# Binder recognition of an FAD binding domain-containing protein

The target was an FAD binding domain-containing protein from Gammaproteobacteria.

Target sequence: MKPIQFDYFSPESLEQALSAFSSHGGSKWLAGGQSLGPMLNLRLARPDALIQLTGLEALTQVKEAAQSITYGAMLRHAEFEDGKLPDITGNMLQHIASGIAYRAIRNRGTLGGSLAHADPAADWVNTMIVLDAQIHITGDKSHRSVAASEFMLAAFTTMLTANEIITAVQIPRLSESSRWGYAKFCRKAGELSEATGSVVVDPVRGYARIVLGALDGAPVLLEDLAEILAQQGIDAALAHADESVTPYVASMPEHRRKIYAVIVKKALMQIKGSHVHAN

Starting binder: MEELVKKAIEEFGISSEELFQEYYEIGKEAAEKFFKENPGKNLLKKEDFDEFLEFFFDELEKKGKLINLKIVVVVGNLIRELFSELAKEL

The two are predicted to dock like this:
């Protein structure tokens, strides 16, 4: 039996990374145990080369601007968890990061790697949709930005092409009046969520989003429920949560269906009163 | 044991039974070494399990293995269960 062999590169710039990728016909991206590009499937593909992106310092930067903040794709979960990054979300990112898996995993897993993996239950995909984030993507001859709500096409499937990677995530600034809620149900601590609900409101911007996650496919925006929240308030949104969730879970076993409505309501309740976030 | 590995592969969508089994054998060896170097640790304690996972990552890197975060978590949980049962028998 012959061992599987491939070349392994650790470039120091994005330009070098793209050059190394295009120089080998079967190259794949690697980012600290996940990919920033299309999901690596070792059963279906035997790469000629793996391009490790952990050496790309430019992908670990945080750039603040007047209307947004941009987080490099190679920022690790632990860096968000430790609260040392600039944060315009009232510590939502810190809270969510602290609930990802185990600390040893948070020391290695990255924002971009989680998004490119596109697990329906993952925290970052749900979070970036509810924050209306833009995902910055770079390939050999392309630079583009895609709304987080349009990025994930199906479970473990994204709109990334083979030669593209996620380079950054850009989050619009929220006002000081913004509030958020985030609830998930995990059967065991450290395991992926079985149901996720997230809410962000910003009365100054007229912004409201509610995301239902950990479905069998991509997370969904509960747009009608968000409009009810914005126009009629939390009590009205709570009263309509069950009917708003039902279309997305109707094909599931009854015990699963009930959890989603409860989780969305739990997330909504977190924005009620003065206790929702750390501002 | 092979049934547990097969079930884990199916449940967590791991794409290579050979890769999973390789990680599992390395994980068992890492756990034995971890406890020899750290007597009194208990993988049922969150902090000790995190320490073990770090040790396991280091052992995989020393052996030049491709790091897969999902496989490490699944294997780590199986190793925690295995060594907790062995501790009860001692």
């Amino acid at each position: 039996m012959k061992p599987i062999q491939f070349d392994y590169f650790s470039p120091e710039s994005l330009e070098q990374a793209l050059s190394a990728f295009s120089s080998h016909g079967g190259s794949k991206w690697l980012a600290g145990g996940q990919s920033l590009g299309p999901m690596l499937n070792l059963r279906l593909a035997r790469p000629d080369a793996l391009i490790q992106l952990t050496g790309l310092e430019a992908l670990t930067q945080v750039k603040e601007a007047a209307q947004s903040i941009t987080y490099g794709a190679m920022l690790r979960h632990a860096e968000f968890e430790d609260g040392k990054l600039p944060d315009i979300t009232g510590n939502m990112l810190q809270h969510i990061a602290s609930g990802i898996a185990y600390r040893a995993i948070r020391n290695r897993g990255t924002l971009g790697g989680s998004l490119a993996h596109a697990d329906p239950a993952a925290d970052w995909v749900n979070t970036m949709i509810v924050l209306d984030a833009q995902i910055h993507i770079t390939g050999d001859k392309s630079h583009r930005s895609v709304a987080a709500s349009e990025f994930m096409l199906a479970a473990f499937t994204t709109m990334l092409t083979a030669n593209e990677i996620i380079t950054a995530v850009q989050i619009p600034r929220l006002s000081e009046s913004s509030r958020w809620g985030y609830a998930k149900f995990c059967r065991k601590a450290g395991e992926l969520s079985e149901a996720t609900g997230s809410v962000v409101v910003d009365p100054v911007r007229g912004y409201a989003r509610i995301v239902l996650g950990a479905l069998d496919g991509a997370p969904v925006l509960l747009e009608d429920l968000a409009e009810i929240l914005a126009q009629q308030g939390i009590d009205a949104a709570l009263a309509h949560a069950d009917e708003s969730v039902t279309p997305y879970v109707a094909s599931m076993p009854e015990h699963r269906r009930k959890i989603y409505a409860v989780i969305v309501k739990k997330a909504l309740m977190q924005i009620k009163g003065s206790h929702v976030h750390a501002n | 044991m092979e049934e547990l590995v097969k079930k884990a592969i199916e449940e967590f969508g791991i794409s290579s039974e050979e890769l999973f089994q390789e990680y599992y054998e390395i994980g068992k060896e890492a756990a034995e070494k971890f406890f020899k170097e750290n007597p009194g640790k208990n993988l049922l304690k969150k902090e000790d399990f995190d320490e073990f996972l770090e040790f396991f990552f280091d052992e995989l890197e020393k052996k030049g293995k491709l790091i897969n975060l999902k496989i490490v978590v699944v294997v780590g949980n199986l190793i925690r269960e295995l060594f907790s049962e062995l501790a009860k028998e001692l």

All structures and effects on binding described here were inferred by computation, not observed in experiments.

## The hydrophobic centre and its margins

The first variant combined p.Ile14Val, p.Glu18Met, p.Leu53Ile and p.Leu69Ile, and predicted binding was greatly reduced. Binder Leu53 had rested against target Tyr102 and Ala104, and Leu69 against target Gly33, Gln34, Ile105 and Arg108. Isoleucine branches closer to the backbone and may have fitted poorly, but no reliable placement emerged to show this. The starting design remained the template, the best design so far.

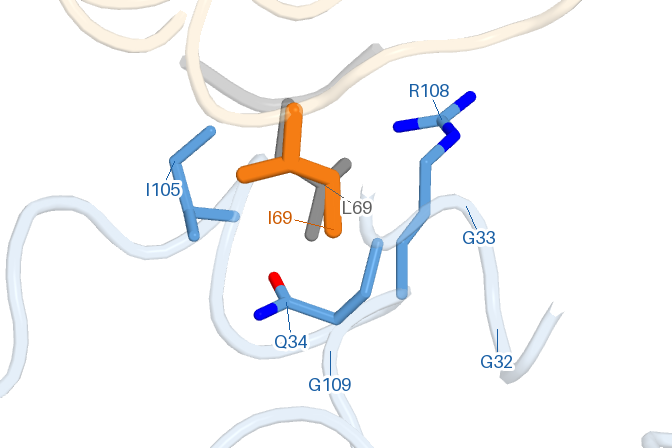
The p.Leu69Ile site, with the old side chain gray, the new one orange, and target residues including Gly33, Gln34, Ile105 and Arg108 blue. Throughout, dashed lines are the polar contacts of just the one model drawn; some don't hold up in repeat predictions, and the text doesn't count them.

With p.Ile14Leu, p.Leu66Glu and p.Arg80Phe, the modelled interface deteriorated sharply. Binder residue 66 exchanged target Leu50 for Leu42, while Phe80 met target Lys188. Placing a carboxylate among leucines may have cost more than the new contacts repaid.

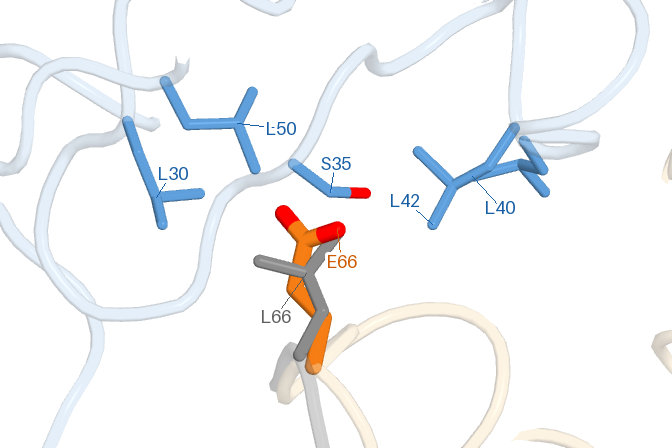
The p.Leu66Glu site with target Leu30, Leu40, Leu42 and Leu50.

A variant carrying p.Glu54Asp, p.Phe57Lys and p.Arg80Tyr was far less likely to bind, by the model, and could not be positioned with confidence. Binder Glu54 had formed a salt bridge with target Arg108, and Phe57 had covered target Ala104, Ile105 and Arg108. A shorter acid and a new positive charge plausibly suited that arginine poorly.

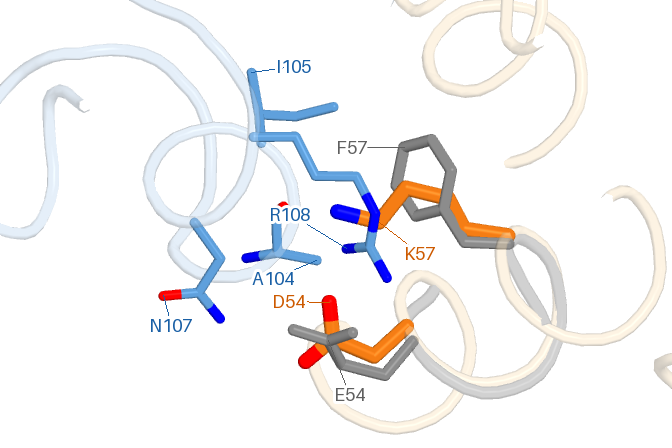
Substitutions p.Glu54Asp and p.Phe57Lys, overlaid on the template's pose beside target Ala104, Ile105, Asn107 and Arg108.

Together, p.Ser16Asp, p.Lys46Pro, p.Lys70Arg and p.Val73Leu improved predicted binding, giving a new template. Binder Asp16 reached target Arg43 and Arg70 grazed target His117, both from previously unengaged positions. Leu73 retained valine's contact with target Tyr102 but not Ile105, and Pro46 had no lasting partner. No single substitution could be credited.

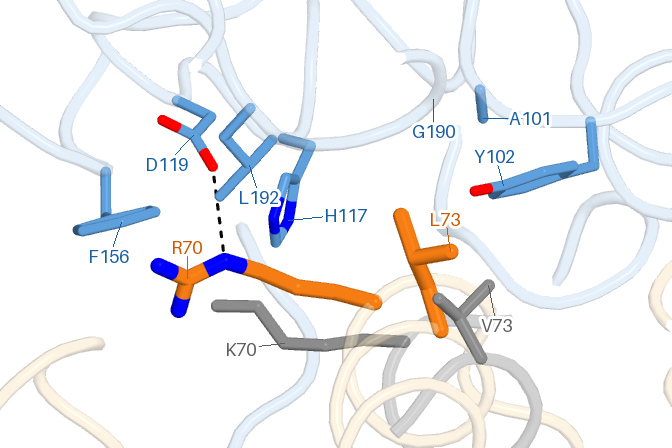
The p.Val73Leu and p.Lys70Arg sites with target Tyr102, His117, Asp119 and Phe156.

Next came p.Phe12Ala, p.Glu61Asp, p.Asn68Gln and p.Arg70Leu, and predicted binding fell steeply. No dependable pose remained. Binder Asn68 and Arg70 had only brushed target Gly33 and His117, respectively, and the other two residues had no regular partners, so the contacts did not explain the loss.

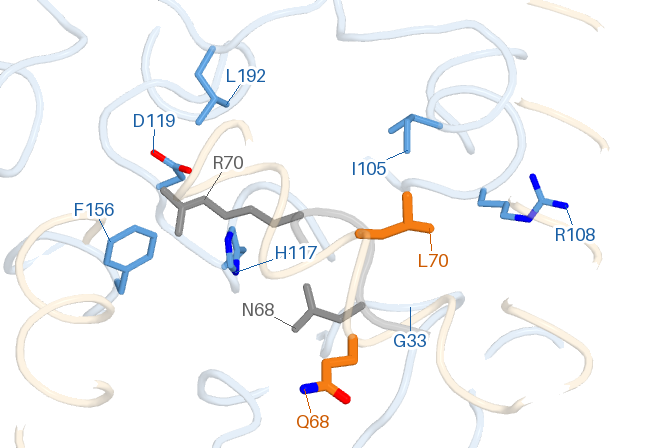
Substitutions p.Asn68Gln and p.Arg70Leu, overlaid on the template's pose near target Gly33, His117 and Asp119.

## The surfaces around target Phe156, Glu191 and Arg108

The modelled interface improved with p.Gly13Met, p.Glu22Gln and p.Asn77Met, all carried forward. Binder Met13 lay against target Phe156, which glycine had not reached, and Met77 settled against target Glu191, which asparagine had only skimmed. Gln22 made no consistent contact, while binder Arg70 now leaned on target His117. The long, flexible methionines may have helped by covering more surface.

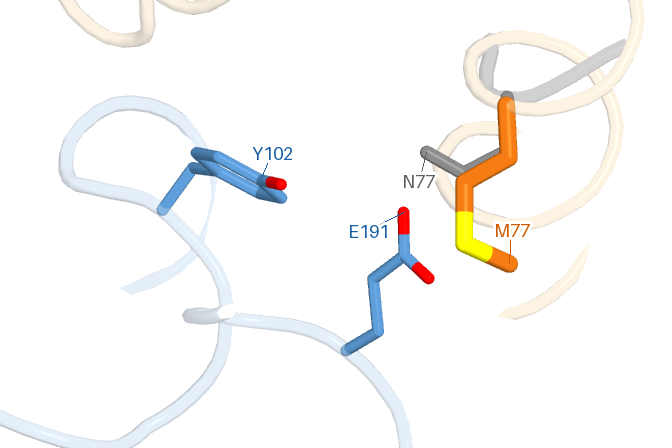
The p.Asn77Met site with target Tyr102 and Glu191.

Introducing p.Leu4Arg, p.Phe57Leu and p.Glu61Asp made the design more likely to bind, by the model, and it became the template. Binder Leu57 kept target Ala104 and Arg108 as partners but released Ile105, and Arg4 stayed outside the interface. Binder Asp61 and the unchanged Asp58 both gained salt bridges to target Arg108. The smaller residue at 57 perhaps let these acids gather around the positive charge.

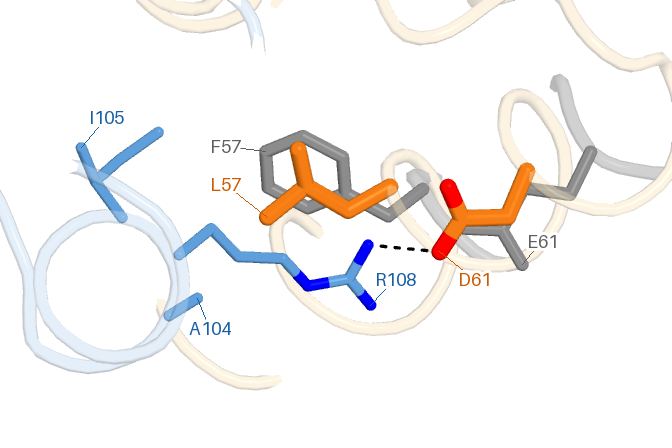
The p.Phe57Leu and p.Glu61Asp sites with target Ala104, Ile105 and Arg108.

The set p.Phe12Arg, p.Glu18Met, p.Asp58Phe and p.Arg80His greatly reduced predicted binding. Binder Phe58 could not replace aspartate's salt bridge to target Arg108. Binder Arg80 had by now acquired a hydrogen bond to target Tyr102 and a salt bridge to Glu191, and the shorter, largely neutral histidine kept neither. The binder also shifted, possibly because both polar anchors were gone.

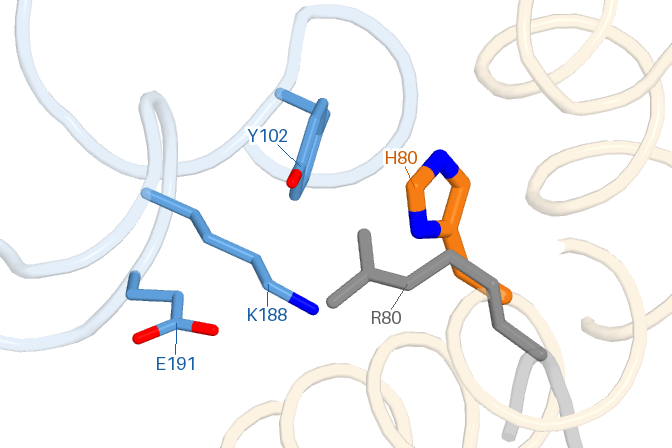
The p.Arg80His site with target Tyr102, Lys188 and Glu191.

When p.Glu18Met was paired with p.Leu53Phe, the modelled interface deteriorated severely. Yet binder Met18 gained contact with target Met1 and Arg43, and Phe53 extended from target Tyr102 to Ala104 and Ile105. Elsewhere, binder Asp50 no longer lay against target Tyr102, and Asp61 lost its bridge to target Arg108. The bulkier ring may have disturbed its neighbours, although its effect was not isolated.

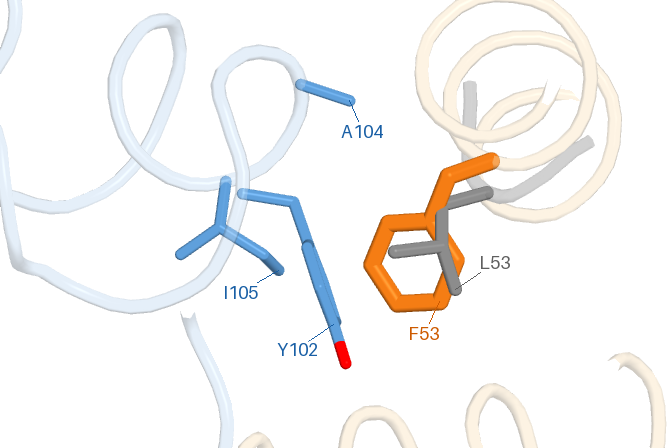
The p.Leu53Phe site with target Tyr102, Ala104 and Ile105.

After p.Asp50Phe, p.Glu54Trp and p.Asp61Val, the design was much less likely to bind, by the model, and its placement was uncertain. Binder Asp50 had hydrogen-bonded to the backbone of target Arg103 and Ala104, while Glu54 and Asp61 had paired with target Arg108. The hydrophobic replacements could neither accept those bonds nor balance that charge, a likely reason for the loss.

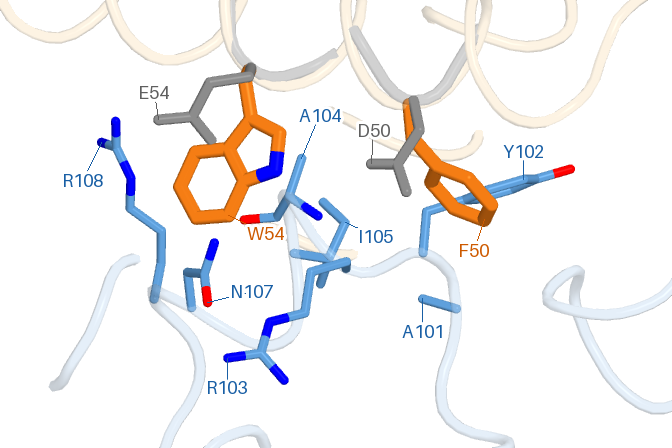
Substitutions p.Glu54Trp and p.Asp50Phe, overlaid on the template's pose beside target Arg103, Ala104 and Arg108.

## Binder helix 4 and the neighbouring loops

Combining p.Phe20Tyr, p.Asp58Arg, p.Asp61Tyr and p.Leu69Met reduced predicted binding drastically and left no credible pose. Two acidic partners of target Arg108 disappeared, one replaced by a potentially repulsive arginine. Binder Leu69 had also nestled against target Gly33, Ile105 and Arg108, but methionine's fit could not be judged apart from the charge changes.

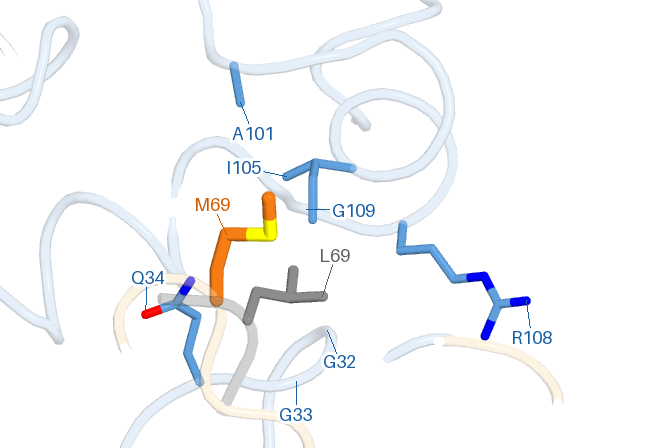
Substitution p.Leu69Met, overlaid on the template's pose among target Gly33, Gln34, Ile105 and Arg108.

The variant with p.Glu18His, p.Leu19Ser, p.Arg70Asn and p.Met77Asn showed a large deterioration of the modelled interface. Binder Arg70 had stretched across target His117, Asp119 and Phe156, pairing its charge with Asp119, whereas Asn70 offered only a hydrogen bond to His117. Asn77 scarcely reached target Glu191, and the binder moved. Both positions appeared to favor longer side chains.

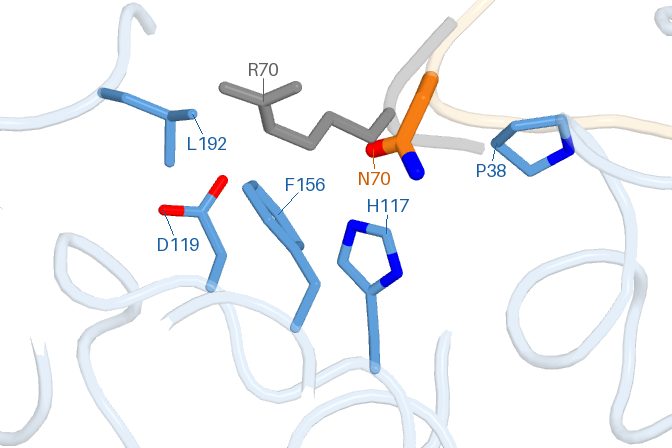
The p.Arg70Asn site with target His117, Asp119 and Phe156.

With p.Leu44Glu and p.Val74Ile, predicted binding improved, and both entered the template. Binder Glu44 formed a salt bridge with target Lys188, where leucine had lacked a partner. Ile74, larger than valine by one carbon, turned a glancing contact with target Leu192 into close packing. Either the charge pairing or the fuller hydrophobic fit could have contributed.

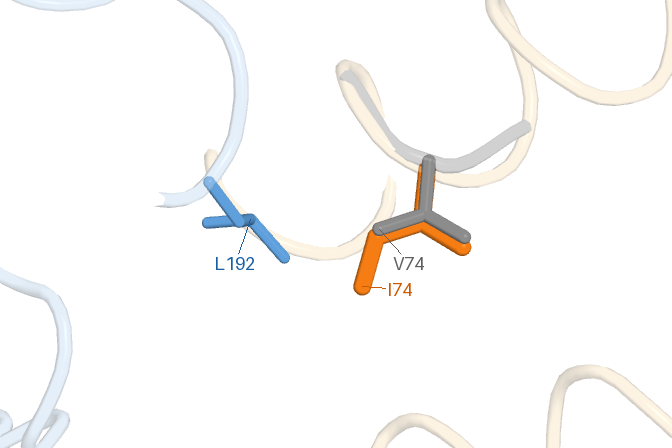
The p.Val74Ile site with target Leu192.

## Binder helix 3 and target Tyr102

A design bearing p.Glu44Asp, p.Leu53Phe, p.Glu54Asp and p.Lys65Asp was less likely to bind, by the model. Binder Asp44 and Asp54 lost the salt bridges to target Lys188 and Arg108, respectively, suggesting that reach mattered as well as charge. Phe53 added contact with target Ile105, again without a net benefit, and binder residue 65 remained marginal.

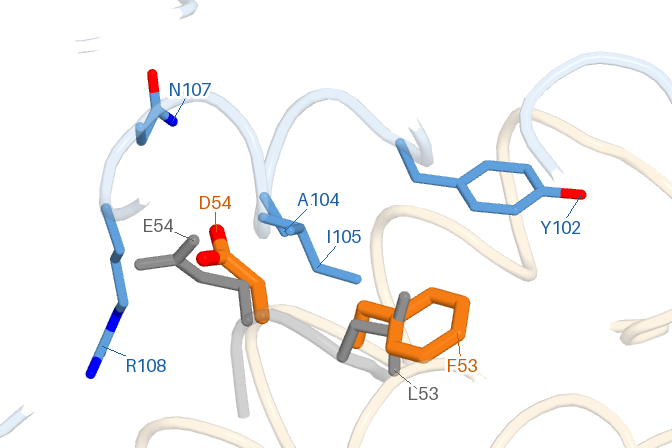
The p.Leu53Phe and p.Glu54Asp sites with target Tyr102, Ala104, Ile105 and Arg108.

For p.Glu18Gly, p.Glu44Asp, p.Leu53Gly and p.Leu69Val, predicted binding was heavily reduced. Binder residues 18 and 44 lost their bridges to target Arg43 and Lys188, Gly53 gave up target Tyr102, and Val69 no longer reached target Arg108. The binder slid into a different position. Besides removing contact surface, the glycines may have destabilized their helices.

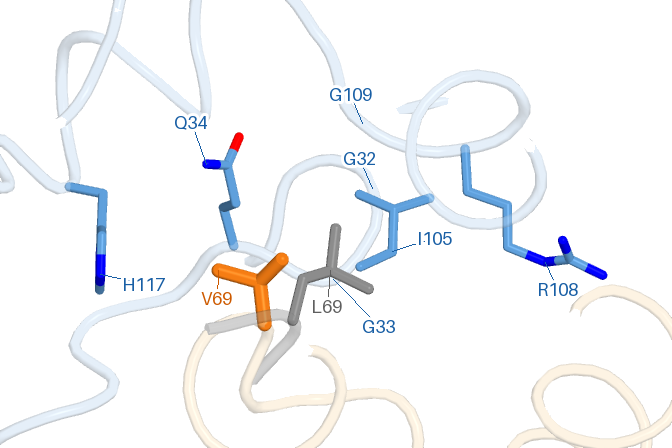
The p.Leu69Val site with target Gly33, Gln34, Ile105 and Arg108.

The pair p.Phe49Met and p.Ser84Thr left predicted binding essentially unchanged, and the template was retained. Binder Met49 rested on target Tyr102 as phenylalanine had, while residue 84 stayed unengaged. An aromatic ring therefore seemed dispensable at position 49.

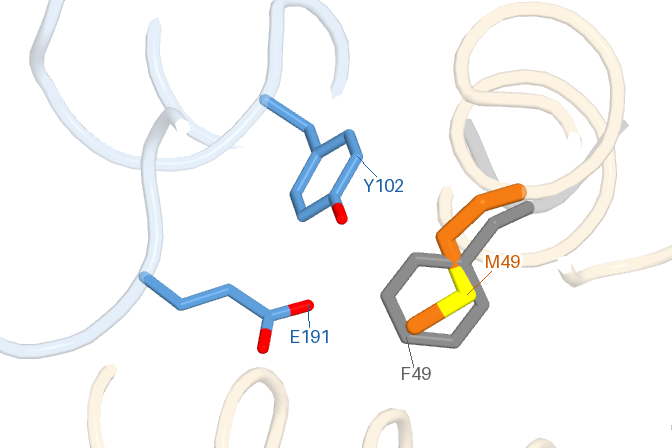
The p.Phe49Met site with target Tyr102 and Glu191.

## The whole interface

The best design was the template completed by p.Leu44Glu and p.Val74Ile. By the model, it was far more likely to bind than the starting design, and its interface was predicted with confidence.

Final binder: MEERVKKAIEEFMISDEELFQQYYEIGKEAAEKFFKENPGKNLEKPEDFDEFLEFFLDELDKKGKLINLRIVLIVGMLIRELFSELAKEL

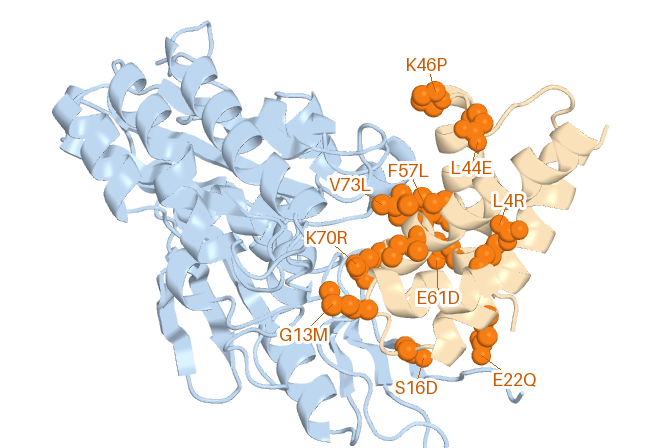
The final complex, with the target pale blue, the binder pale orange, and side chains that differ from the start as orange spheres.

The predictions favored a hydrophobic centre, with binder Phe49, Leu53 and Leu73 on target Tyr102, and binder Leu57 and Leu69 on target Ile105 and Arg108. Alongside it, the backbone of binder residues 67 to 69 hydrogen-bonded to target residues 33 to 35. Binder Met13, Ile74 and Met77 extended the packing to target Phe156, Leu192 and Glu191, respectively.

Around this centre, the predictions favored complementary charges with sufficient reach: binder Glu54 and Asp58 for target Arg108, Glu44 for target Lys188, Glu18 for target Arg43, and arginines at 70 and 80 for target Asp119 and Glu191. Binder Asp50 held the backbone of target Arg103 and Ala104. They disfavored variants that removed or shortened these charged side chains, placed a charge at binder position 57 or 66, or replaced leucine at 53 or 69. Because substitutions always came in groups, each of these preferences remained an inference.